Scientist: The target is a toxin from Rhodococcus: MSGDAGIYAAEHHVYVADLDHDNPARQFRLGVDPNERLLELVVLRYDSGNELLIHAMKARSQDVDLL

The starting antibody Fv, with heavy (H:) and light (L:) chains each numbered sequentially, is: VH: EVQLVESGAEVKKPGSSVKVSCKASGDTFSYSELSWVRQAPGQGLEWMGGIYLDDDETNYAQKFQGRVTITADESTSTAYMELSSLRSEDTAVYYCARLNFDVNVGGPSLEIKEVWGQGTTVTVSS VL: QSALTQPASVSGSLGQSVTISCTGSSSNIGGYYVVSWYQQHPGKAPNLMIYDTIRASGVSNRFSGSKSGNTASLTISGLQAEDEADYYCSSGNFFSPLVFGGGTKLTVL

The predicted pose of the binder on its target:
């Protein structure tokens, strides 16, 4: 998976859930990459508003159940 | 529980190639990143490259571009690193490492774990 | 010549705290990069302690990571004898580390 595909999917998310409320906050996303694949992602969100993608993979079957 | 077992030590001549294997056991060989890292005697860690096991996409450190090839064989749960045109400065311990994320939205929870092979000593001498 | 600068050594007394710095630039720490910390005991493989600012599974809460600007820090509180080891920072993206720091030897006094 390219870094560009993961970043694109993080910005084109269809599901978002908080994993905690720390700083940085950890956020789970499901997003769609440029090839229309559904990806599972984890993003760190800082109080500054900056975001950092730390995890991306093809969505698992259990992820689809969240939609 | 995941374990990574690497192939045995190798002694090589300058100009030859080495291929180190890294076999995963105890878990499925998918949905993770696997990296190769080396450490010369008395020196620090040096990232060589990695493979995303989902789609076999590879990324190599610029220093090794053109000399290193990383592959994976899902049917045997084994990754490989091949380094060509060996020199004496390639003498090092070669590690494989596998990074895993375990995300549970229902919990919620996020667990991050990285498993390392035991290391493969490669000695390059005339 | 690592792009990430760590002190060659640090020391602390049993029960105290120590902080190990890892300094880079906006192109490897201050940007869109994951900074990680590894512990290595002599003769053993490295062990992931901190992935960005998140403790790896099973790592004691005495270990914490932070980053600000172009500097990441590993803090070890309540120093114990077994904390004596080499520590490496790394910087990479979400699917691979790209560079390691030169390493820091921690001595527990």
């Amino acid at each position: 998976m390219s870094g560009d595909a993961g970043i694109y999917a993080a910005e084109h998310h269809v599901y978002v859930a908080d994993l905690d409320h720390d700083n940085p906050a950890r956020q789970f996303r499901l997003g769609v990459d440029p090839n229309e694949r559904l990806l599972e992602l984890v993003v760190l969100r800082y109080d500054s508003g900056n975001e950092l993608l730390i995890h991306a993979m093809k969505a698992r079957s259990q992820d689809v159940d969240l939609l | 529980e995941v374990q990574l077992v690497e192939s045995g030590a190798e002694v090589k001549k300058p100009g030859s190639s080495v291929k180190v294997s890294c076999k995963a056991s105890g878990d499925t060989f998918s949905y993770s990143e696997l990296s190769w890292v080396r450490q010369a005697p008395g020196q620090g860690l040096e990232w060589m490259g990695g493979i995303y096991l989902d789609d076999d996409e590879t990324n190599y450190a610029q220093k090794f571009q053109g000399r290193v090839t990383i592959t994976a064989d899902e049917s045997t749960s084994t990754a490989y690193m091949e380094l060509s045109s060996l020199r004496s400065e390639d003498t090092a311990v070669y590690y494989c490492a596998r990074l895993n994320f375990d995300v549970n939205v229902g919990g919620p929870s996020l667990e991050i774990k990285e498993v390392w092979g035991q290391g493969t000593t490669v000695t390059v001498s005339s | 010549q690592s792009a990430l600068t760590q002190p060659a050594s640090v020391s602390g007394s049993l029960g105290q705290s120590v902080t190990i710095s890892c300094t880079g630039s906006s192109s490897n720490i201050g940007g869109y990069y994951v900074v990680s910390w590894y512990q290595q005991h002599p003769g053993k493989a490295p062990n992931l302690m901190i992935y960005d600012t998140i403790r790896a599974s099973g790592v004691s809460n005495r270990f914490s990571g932070s980053k600000s600007g172009n500097t990441a820090s590993l803090t070890i509180s309540g120093l114990q004898a077994e904390d004596e080891a080499d520590y490496y920072c790394s910087s990479g993206n979400f699917f691979s580390p790209l560079v390691f720091g030169g390493g820091t030897k921690l001595t527990v006094l």

Colleague: Every structure and binding effect here comes from computation rather than measurement.

Scientist: I'm tempted to drop the design with L:D52L and L:F94R. Would that mean missing a better binder?

Colleague: No, drop it; predicted binding falls sharply. Originally, L:Asp52 rests against target Leu44 and hydrogen-bonds to Tyr46, while L:Phe94 covers target Gly3 and the strand from Leu53 to Ala56. The variant cannot be placed reliably. Leucine cannot make that hydrogen bond, and arginine brings charge to a largely nonpolar patch, so either could be responsible.

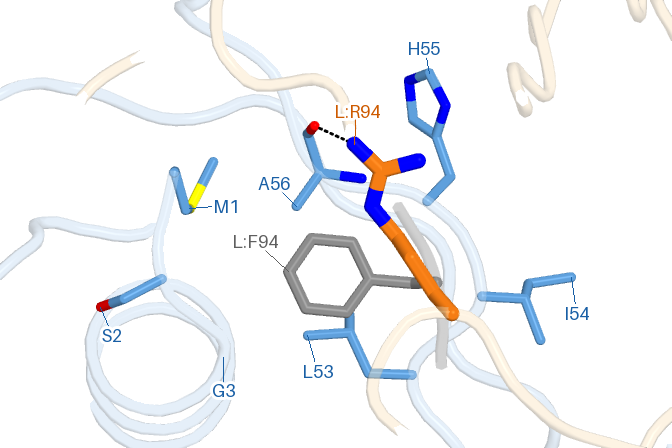
L:F94R near target Gly3 and Leu53 to Ala56, with the old side chain gray, the new one orange and target residues blue. Here and below, any dashes link polar atoms that lie close in one sampled model; the text counts only contacts that most of the models share.

Scientist: Do L:Y32G, L:D52K and L:F94L strengthen the binder's hold on the target?

Colleague: No, modelled binding gets much weaker, with no dependable binding arrangement. L:Tyr32 only grazes target Glu51 and Leu52. Reversing the charge of L:Asp52 or removing the ring of L:Phe94 disturbs closer contacts and seems likelier to hurt, but the effects cannot be separated.

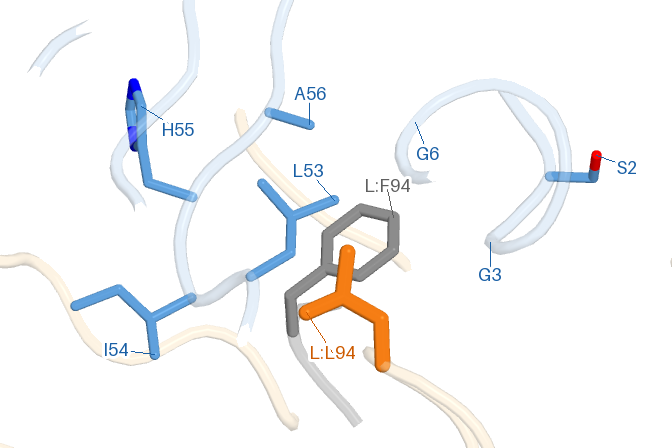
L:F94L with target Gly3, Gly6 and Leu53 to Ala56.

Scientist: What verdict would you give L:I54D?

Colleague: Very unfavourable; predicted binding goes far down. L:Ile54, in CDR-L2, lies against target Arg26. Aspartate might seem a natural partner for arginine, yet no convincing complex emerges. Perhaps this site needs nonpolar contact with the arginine's hydrocarbon stem, and a carboxylate costs too much to strip of water.

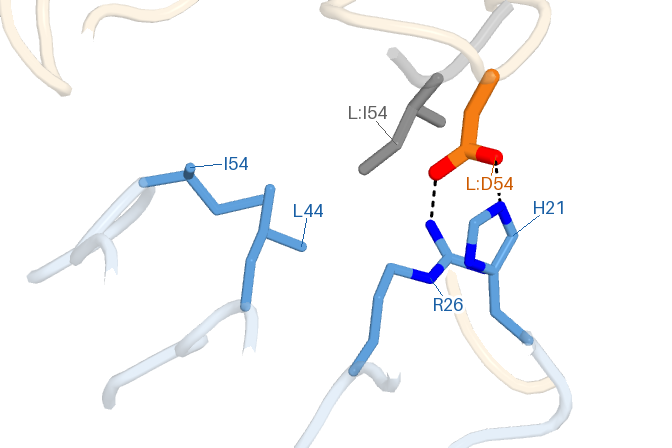
L:I54D with target His21, Arg26, Leu44 and Ile54.

Scientist: Is the design with H:Y31L, H:Y52N and H:L110Q expected to keep, gain or lose binding?

Colleague: It is likely to lose a great deal. H:Tyr31 sits on target Met57, H:Tyr52 contacts target Met1 and hydrogen-bonds to the Ala56 backbone, and H:Leu110 brushes target Leu19, Arg26 and Val42. The new contacts are too uncertain to describe. Asparagine may be too short to replace the tyrosine, though any of these substitutions could contribute.

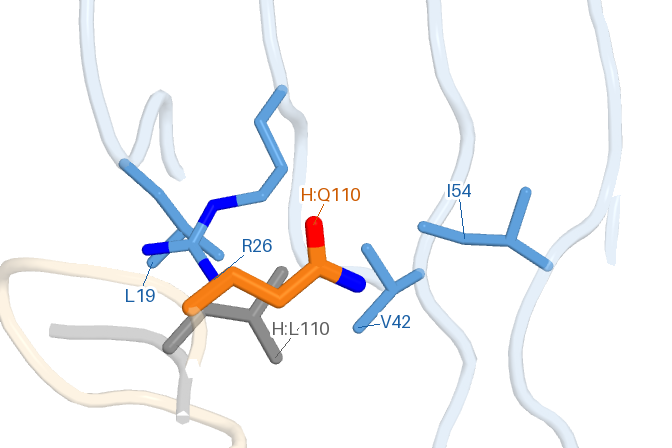
H:L110Q with target Leu19, Arg26, Val42 and Ile54.

Scientist: Does H:E57S make this a weaker binder?

Colleague: Not weaker, just about equivalent in the predictions. H:Glu57, in CDR-H2, lies along target Met1 and Ser2 and hydrogen-bonds to their backbone. Serine keeps only the bond to Met1, suggesting that the extra length and charge add little. The starting design remains the best so far.

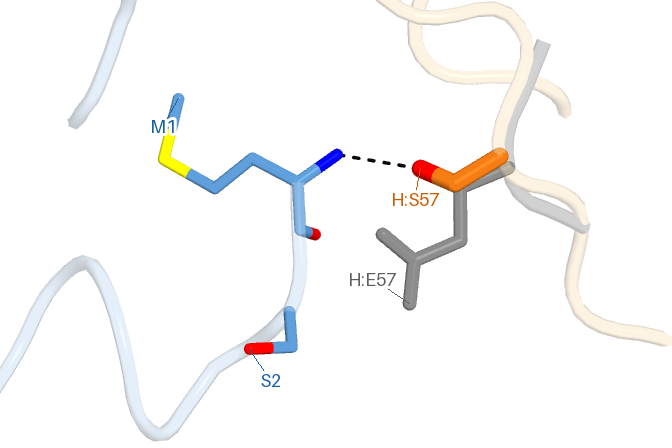
H:E57S with target Met1 and Ser2.

Scientist: Tell me whether combining H:S109R, L:Y51A and L:F94Y raises, lowers or preserves binding.

Colleague: It lowers computed binding greatly. The framework residue L:Tyr51 presses on target Ile54 and hydrogen-bonds to its backbone; alanine does neither. H:Arg109 loses serine's faint contact with target Leu19. L:Tyr94 gains bonds to the target backbone at Ser2, Gly3 and Gly6 but leaves Ile54 and His55. Bonds from H:Tyr52 to target Ala56 and H:Val103 to target Arg60 also disappear. Losing L:Tyr51 is a plausible cause, though not an isolated one.

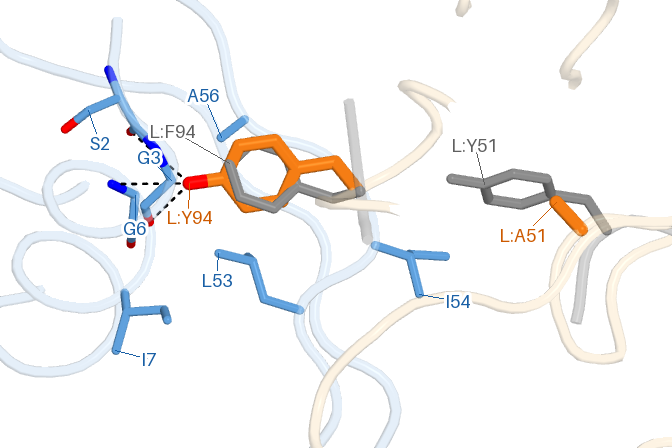
L:F94Y and L:Y51A with target Ser2, Gly3, Gly6, Leu53, Ile54 and Ala56.

Scientist: Would dropping the design with H:G107R and L:F94Y mean missing a better binder?

Colleague: Yes, keep it; it is predicted to bind better and becomes the best design so far. L:Tyr94 covers the same target residues as phenylalanine. Neither H:Gly107 nor its replacement makes lasting contact, and H:Val103 loses its backbone bond to target Arg60. The contacts don't explain the gain, and both substitutions go forward.

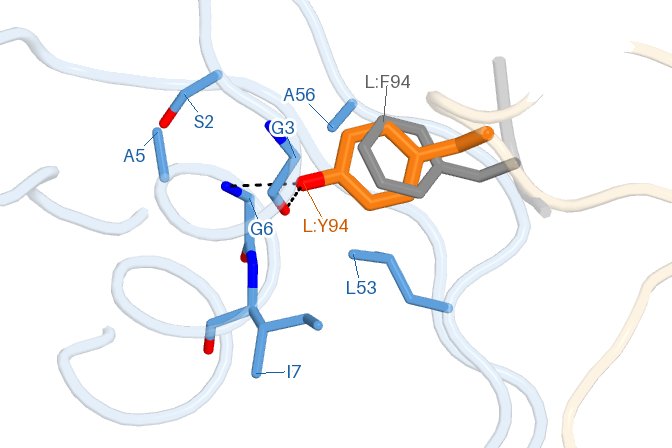
L:F94Y with target Gly3, Gly6, Leu53 and Ala56.

Scientist: Does adding H:N104S strengthen the hold?

Colleague: No, predicted binding stays roughly where it is, so H:Asn104 remains. Either side chain merely skims target Leu19, which may explain the tolerance. Neighbouring H:Val103 reaches target Val42 and regains its bond to Arg60, without evident benefit.

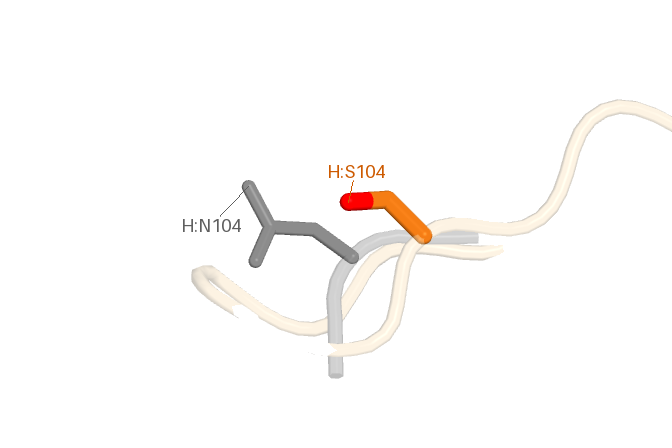
H:N104S, with no target residue near enough to draw.

Scientist: What is your verdict on H:Y31F with L:Y94Q?

Colleague: Unfavourable; modelled binding goes down. H:Phe31 loses tyrosine's contact with target Met57. L:Gln94 hydrogen-bonds to the target's Ala56 backbone but gives up the ring's broad contact with Gly3 and the strand. That may be a poor trade, although the missing hydroxyl at H:Phe31 could matter too.

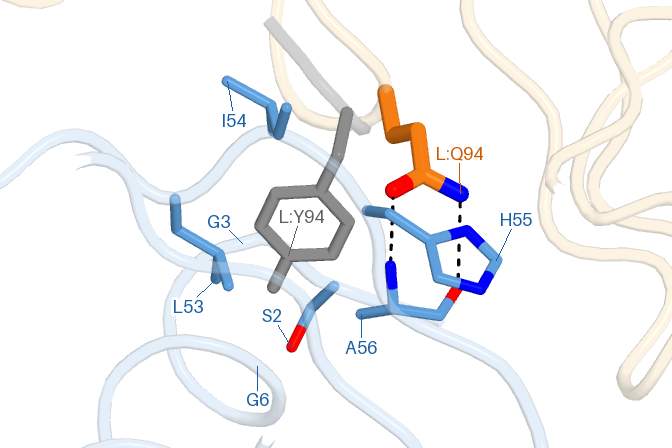
L:Y94Q with target Gly3 and Leu53 to Ala56.

Scientist: Should I expect H:V103G with L:Y33T to keep, gain or lose binding?

Colleague: Expect a large loss. H:Val103, in CDR-H3, nestles against target Leu19 and Phe28, whereas glycine scarcely reaches Phe28 and Arg60. H:Pro108 also leaves target Leu19. Both L:Tyr33 and threonine only graze target Leu52, so I suspect lost hydrophobic contact and a looser heavy-chain loop. A new salt bridge from H:Asp102 to target Arg60 and a hydrogen bond from L:Tyr32 to target Asn50 do not compensate.

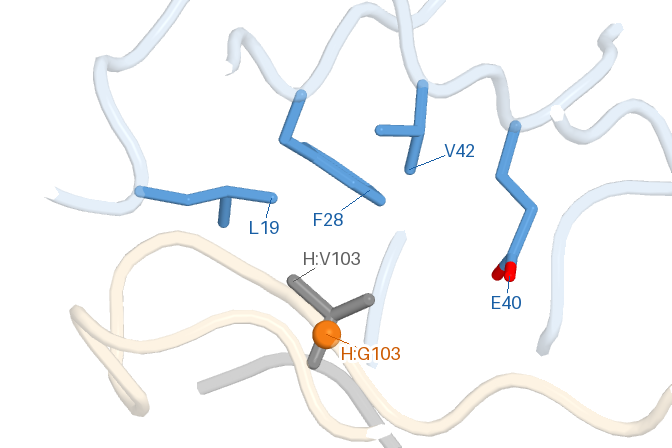
H:V103G with target Leu19, Phe28, Glu40 and Val42.

Scientist: I wonder whether H:E57R, L:Y94V and L:F95L make a weaker binder.

Colleague: Yes, a weaker one by prediction. L:Val94 retains only target Leu53 from the tyrosine's patch, and L:Leu95 loses phenylalanine's contact with target Gly3. H:Arg57 settles against target Met1 and Ser2, where glutamate only brushes Met1, and H:Leu110 gains target Arg26. The shrunken CDR-L3 surface probably outweighs those additions.

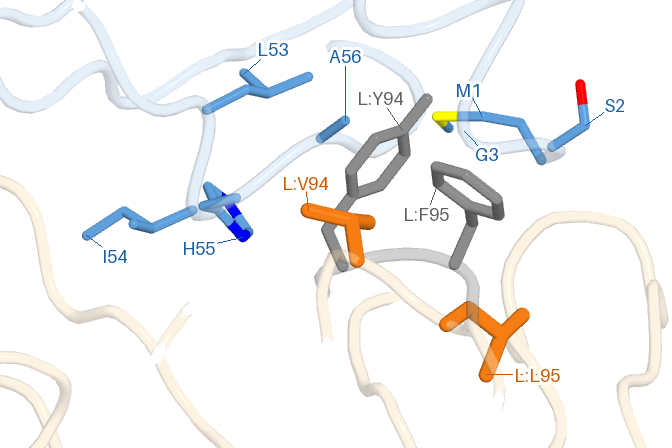
L:Y94V and L:F95L with target Met1 to Gly3 and Leu53 to Ala56.

Scientist: Does H:V103P raise, lower or preserve binding?

Colleague: It roughly preserves predicted binding, so valine stays. Proline keeps target Phe28 and exchanges Leu19 for Val42, while L:Tyr94 picks up target Met1. This looks like an even trade of nonpolar contacts.

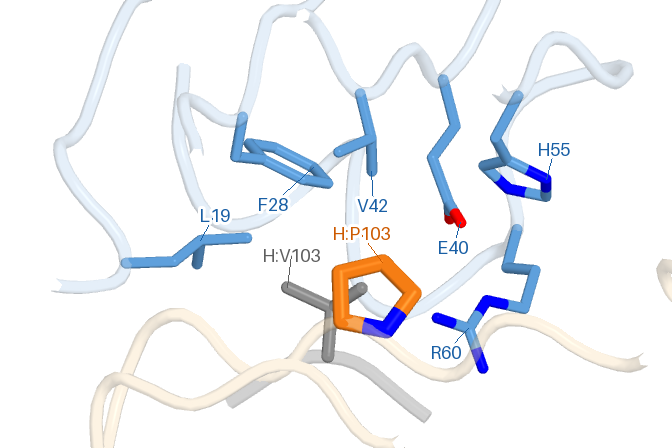
H:V103P with target Leu19, Phe28, Val42 and His55.

Scientist: If I drop the design with H:Y31R and L:D52G, do I miss a better binder?

Colleague: No, drop it; computed binding declines. H:Arg31 trades target Met57 for hydrogen bonds to Gln62 and, through its own backbone, Arg60. L:Gly52 loses the bond to target Tyr46 and most contact with Leu44. The binder shifts: H:Tyr52 moves from target Met1 to Lys58, H:Asp54 bonds to target Ser61, and target Ile54 loses its contact with H:Phe101 and its bond with L:Tyr51. The new polar contacts apparently cannot replace the grip on the strands.

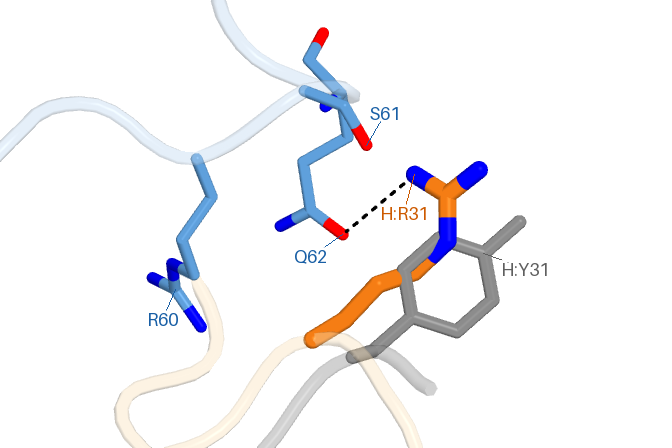
H:Y31R with target Arg60, Ser61 and Gln62, the old binder overlaid on the new pose.

Scientist: Does H:F101H strengthen binding?

Colleague: No, predicted binding gets weaker. H:Phe101 lies against target Ile54 and His55, and its backbone bonds to Arg60. Histidine keeps only His55. Its more polar ring may suit this site less well, despite added contacts from H:Glu57 to target Met1 and H:Val103 to target Val42.

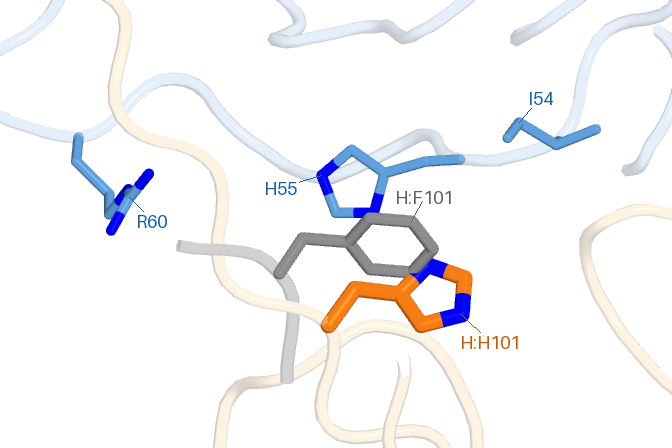
H:F101H with target Ile54, His55 and Arg60.

Scientist: What verdict would you give H:F101I, H:P108G and H:E114A together?

Colleague: Favourable; modelled binding goes up, making this the best design so far. H:Gly108 exchanges proline's contact with target Leu19 for a backbone-to-backbone hydrogen bond with Asp20. H:Val103 gains target Val42 and the bond to Arg60, and L:Val34 reaches target Leu52. H:Ile101 keeps only target His55, just as histidine does, so the full set of phenylalanine contacts seems dispensable here. Neither H:Glu114 nor alanine contacts the target steadily. No single substitution can take the credit.

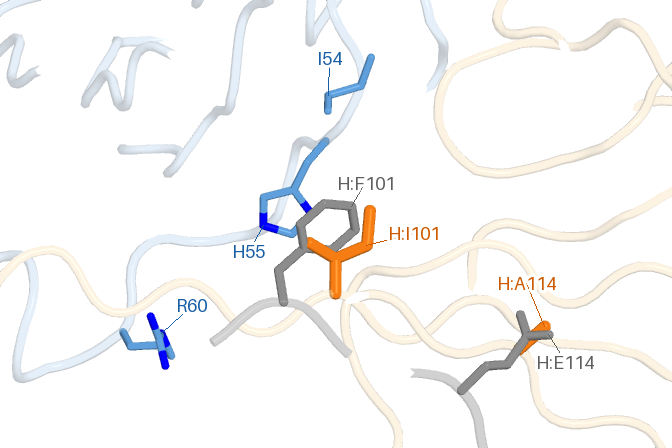
H:F101I and H:E114A with target Ile54, His55 and Arg60.

Scientist: Is L:F95G expected to keep, gain or lose binding?

Colleague: It is likely to keep it. In this design L:Phe95 has no persistent target contact, and neither does glycine, which may be why removing the ring matters little. H:Val103 slips away from target Val42 at no clear cost. The substitution is not carried forward.

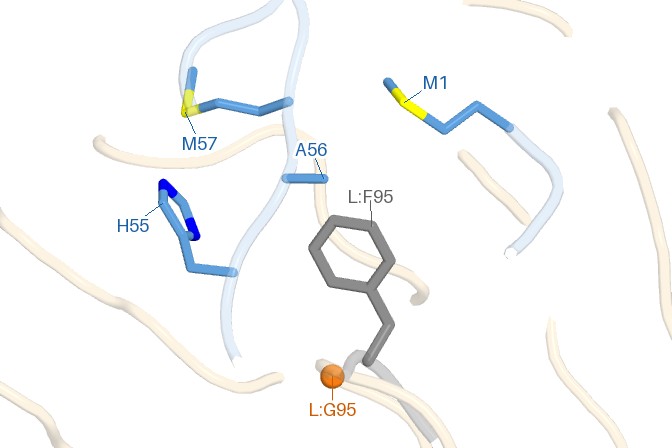
L:F95G with target Met1, His55, Ala56 and Met57.

Scientist: Does H:V103P make the best design so far a weaker binder?

Colleague: Not weaker; it is predicted to be stronger, and it is kept. Proline gives up target Leu19, retains Phe28, Val42 and the backbone bond to Arg60, and adds Glu40 and His55. H:Leu110 now covers target Leu19, and L:Tyr94 bonds to the target's Gly3 backbone. Since the same substitution is neutral in the earlier background, the altered CDR-H3 probably accommodates the rigid ring better.

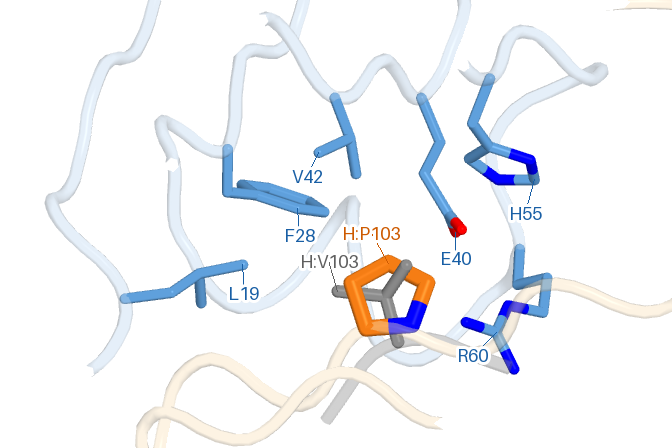
H:V103P with target Leu19, Phe28, Glu40, Val42, His55 and Arg60.

Scientist: Which design is best overall?

Colleague: That one, with H:F101I, H:V103P, H:G107R, H:P108G, H:E114A and L:F94Y. It is predicted to bind far better than the start, with a confidently modelled interface. Its sequence is: VH: EVQLVESGAEVKKPGSSVKVSCKASGDTFSYSELSWVRQAPGQGLEWMGGIYLDDDETNYAQKFQGRVTITADESTSTAYMELSSLRSEDTAVYYCARLNIDPNVGRGSLEIKAVWGQGTTVTVSS VL: QSALTQPASVSGSLGQSVTISCTGSSSNIGGYYVVSWYQQHPGKAPNLMIYDTIRASGVSNRFSGSKSGNTASLTISGLQAEDEADYYCSSGNYFSPLVFGGGTKLTVL

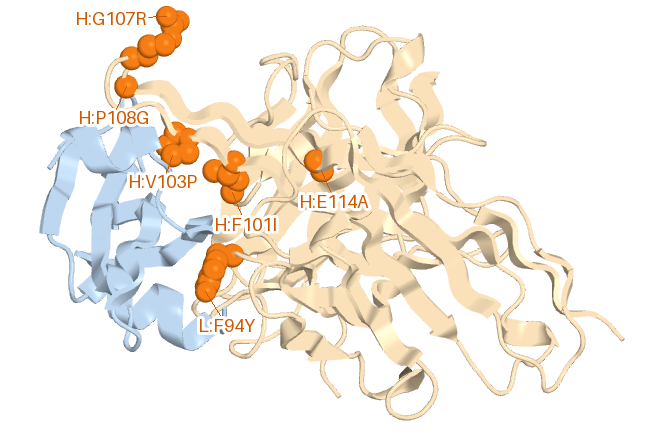
The final complex, with the target pale blue, the binder pale orange and side chains that differ from the start as orange spheres.

Scientist: What does this target want from a binder?

Colleague: The predictions favour nonpolar cover over its strands, supported by hydrogen bonds. In the light chain, that means an aromatic ring like L:Tyr94 over target Gly3, Leu53 and Ala56, and a hydrophobic L:Ile54 beside target Arg26. They also favour keeping L:Tyr51, L:Asp52 and H:Tyr52, which bond to target Ile54, Tyr46 and Ala56 respectively, along with H:Tyr31. Apart from L:Ile54, that evidence comes from combined substitutions.

In CDR-H3, they favour a nonpolar residue like H:Ile101 on target His55 and a compact one like H:Pro103 on target Phe28 and Val42. Proline's advantage appears in the loop that also has H:Gly108 bonding to target Asp20. H:Glu57 and H:Asn104 tolerate serine, and L:Phe95 tolerates glycine where it is tried.

The substitutions to avoid are those that strip away contacting side chains like L:Tyr51 or H:Val103, or put polar or charged groups in place of nonpolar contacts. New hydrogen bonds elsewhere are no assurance of better predicted binding.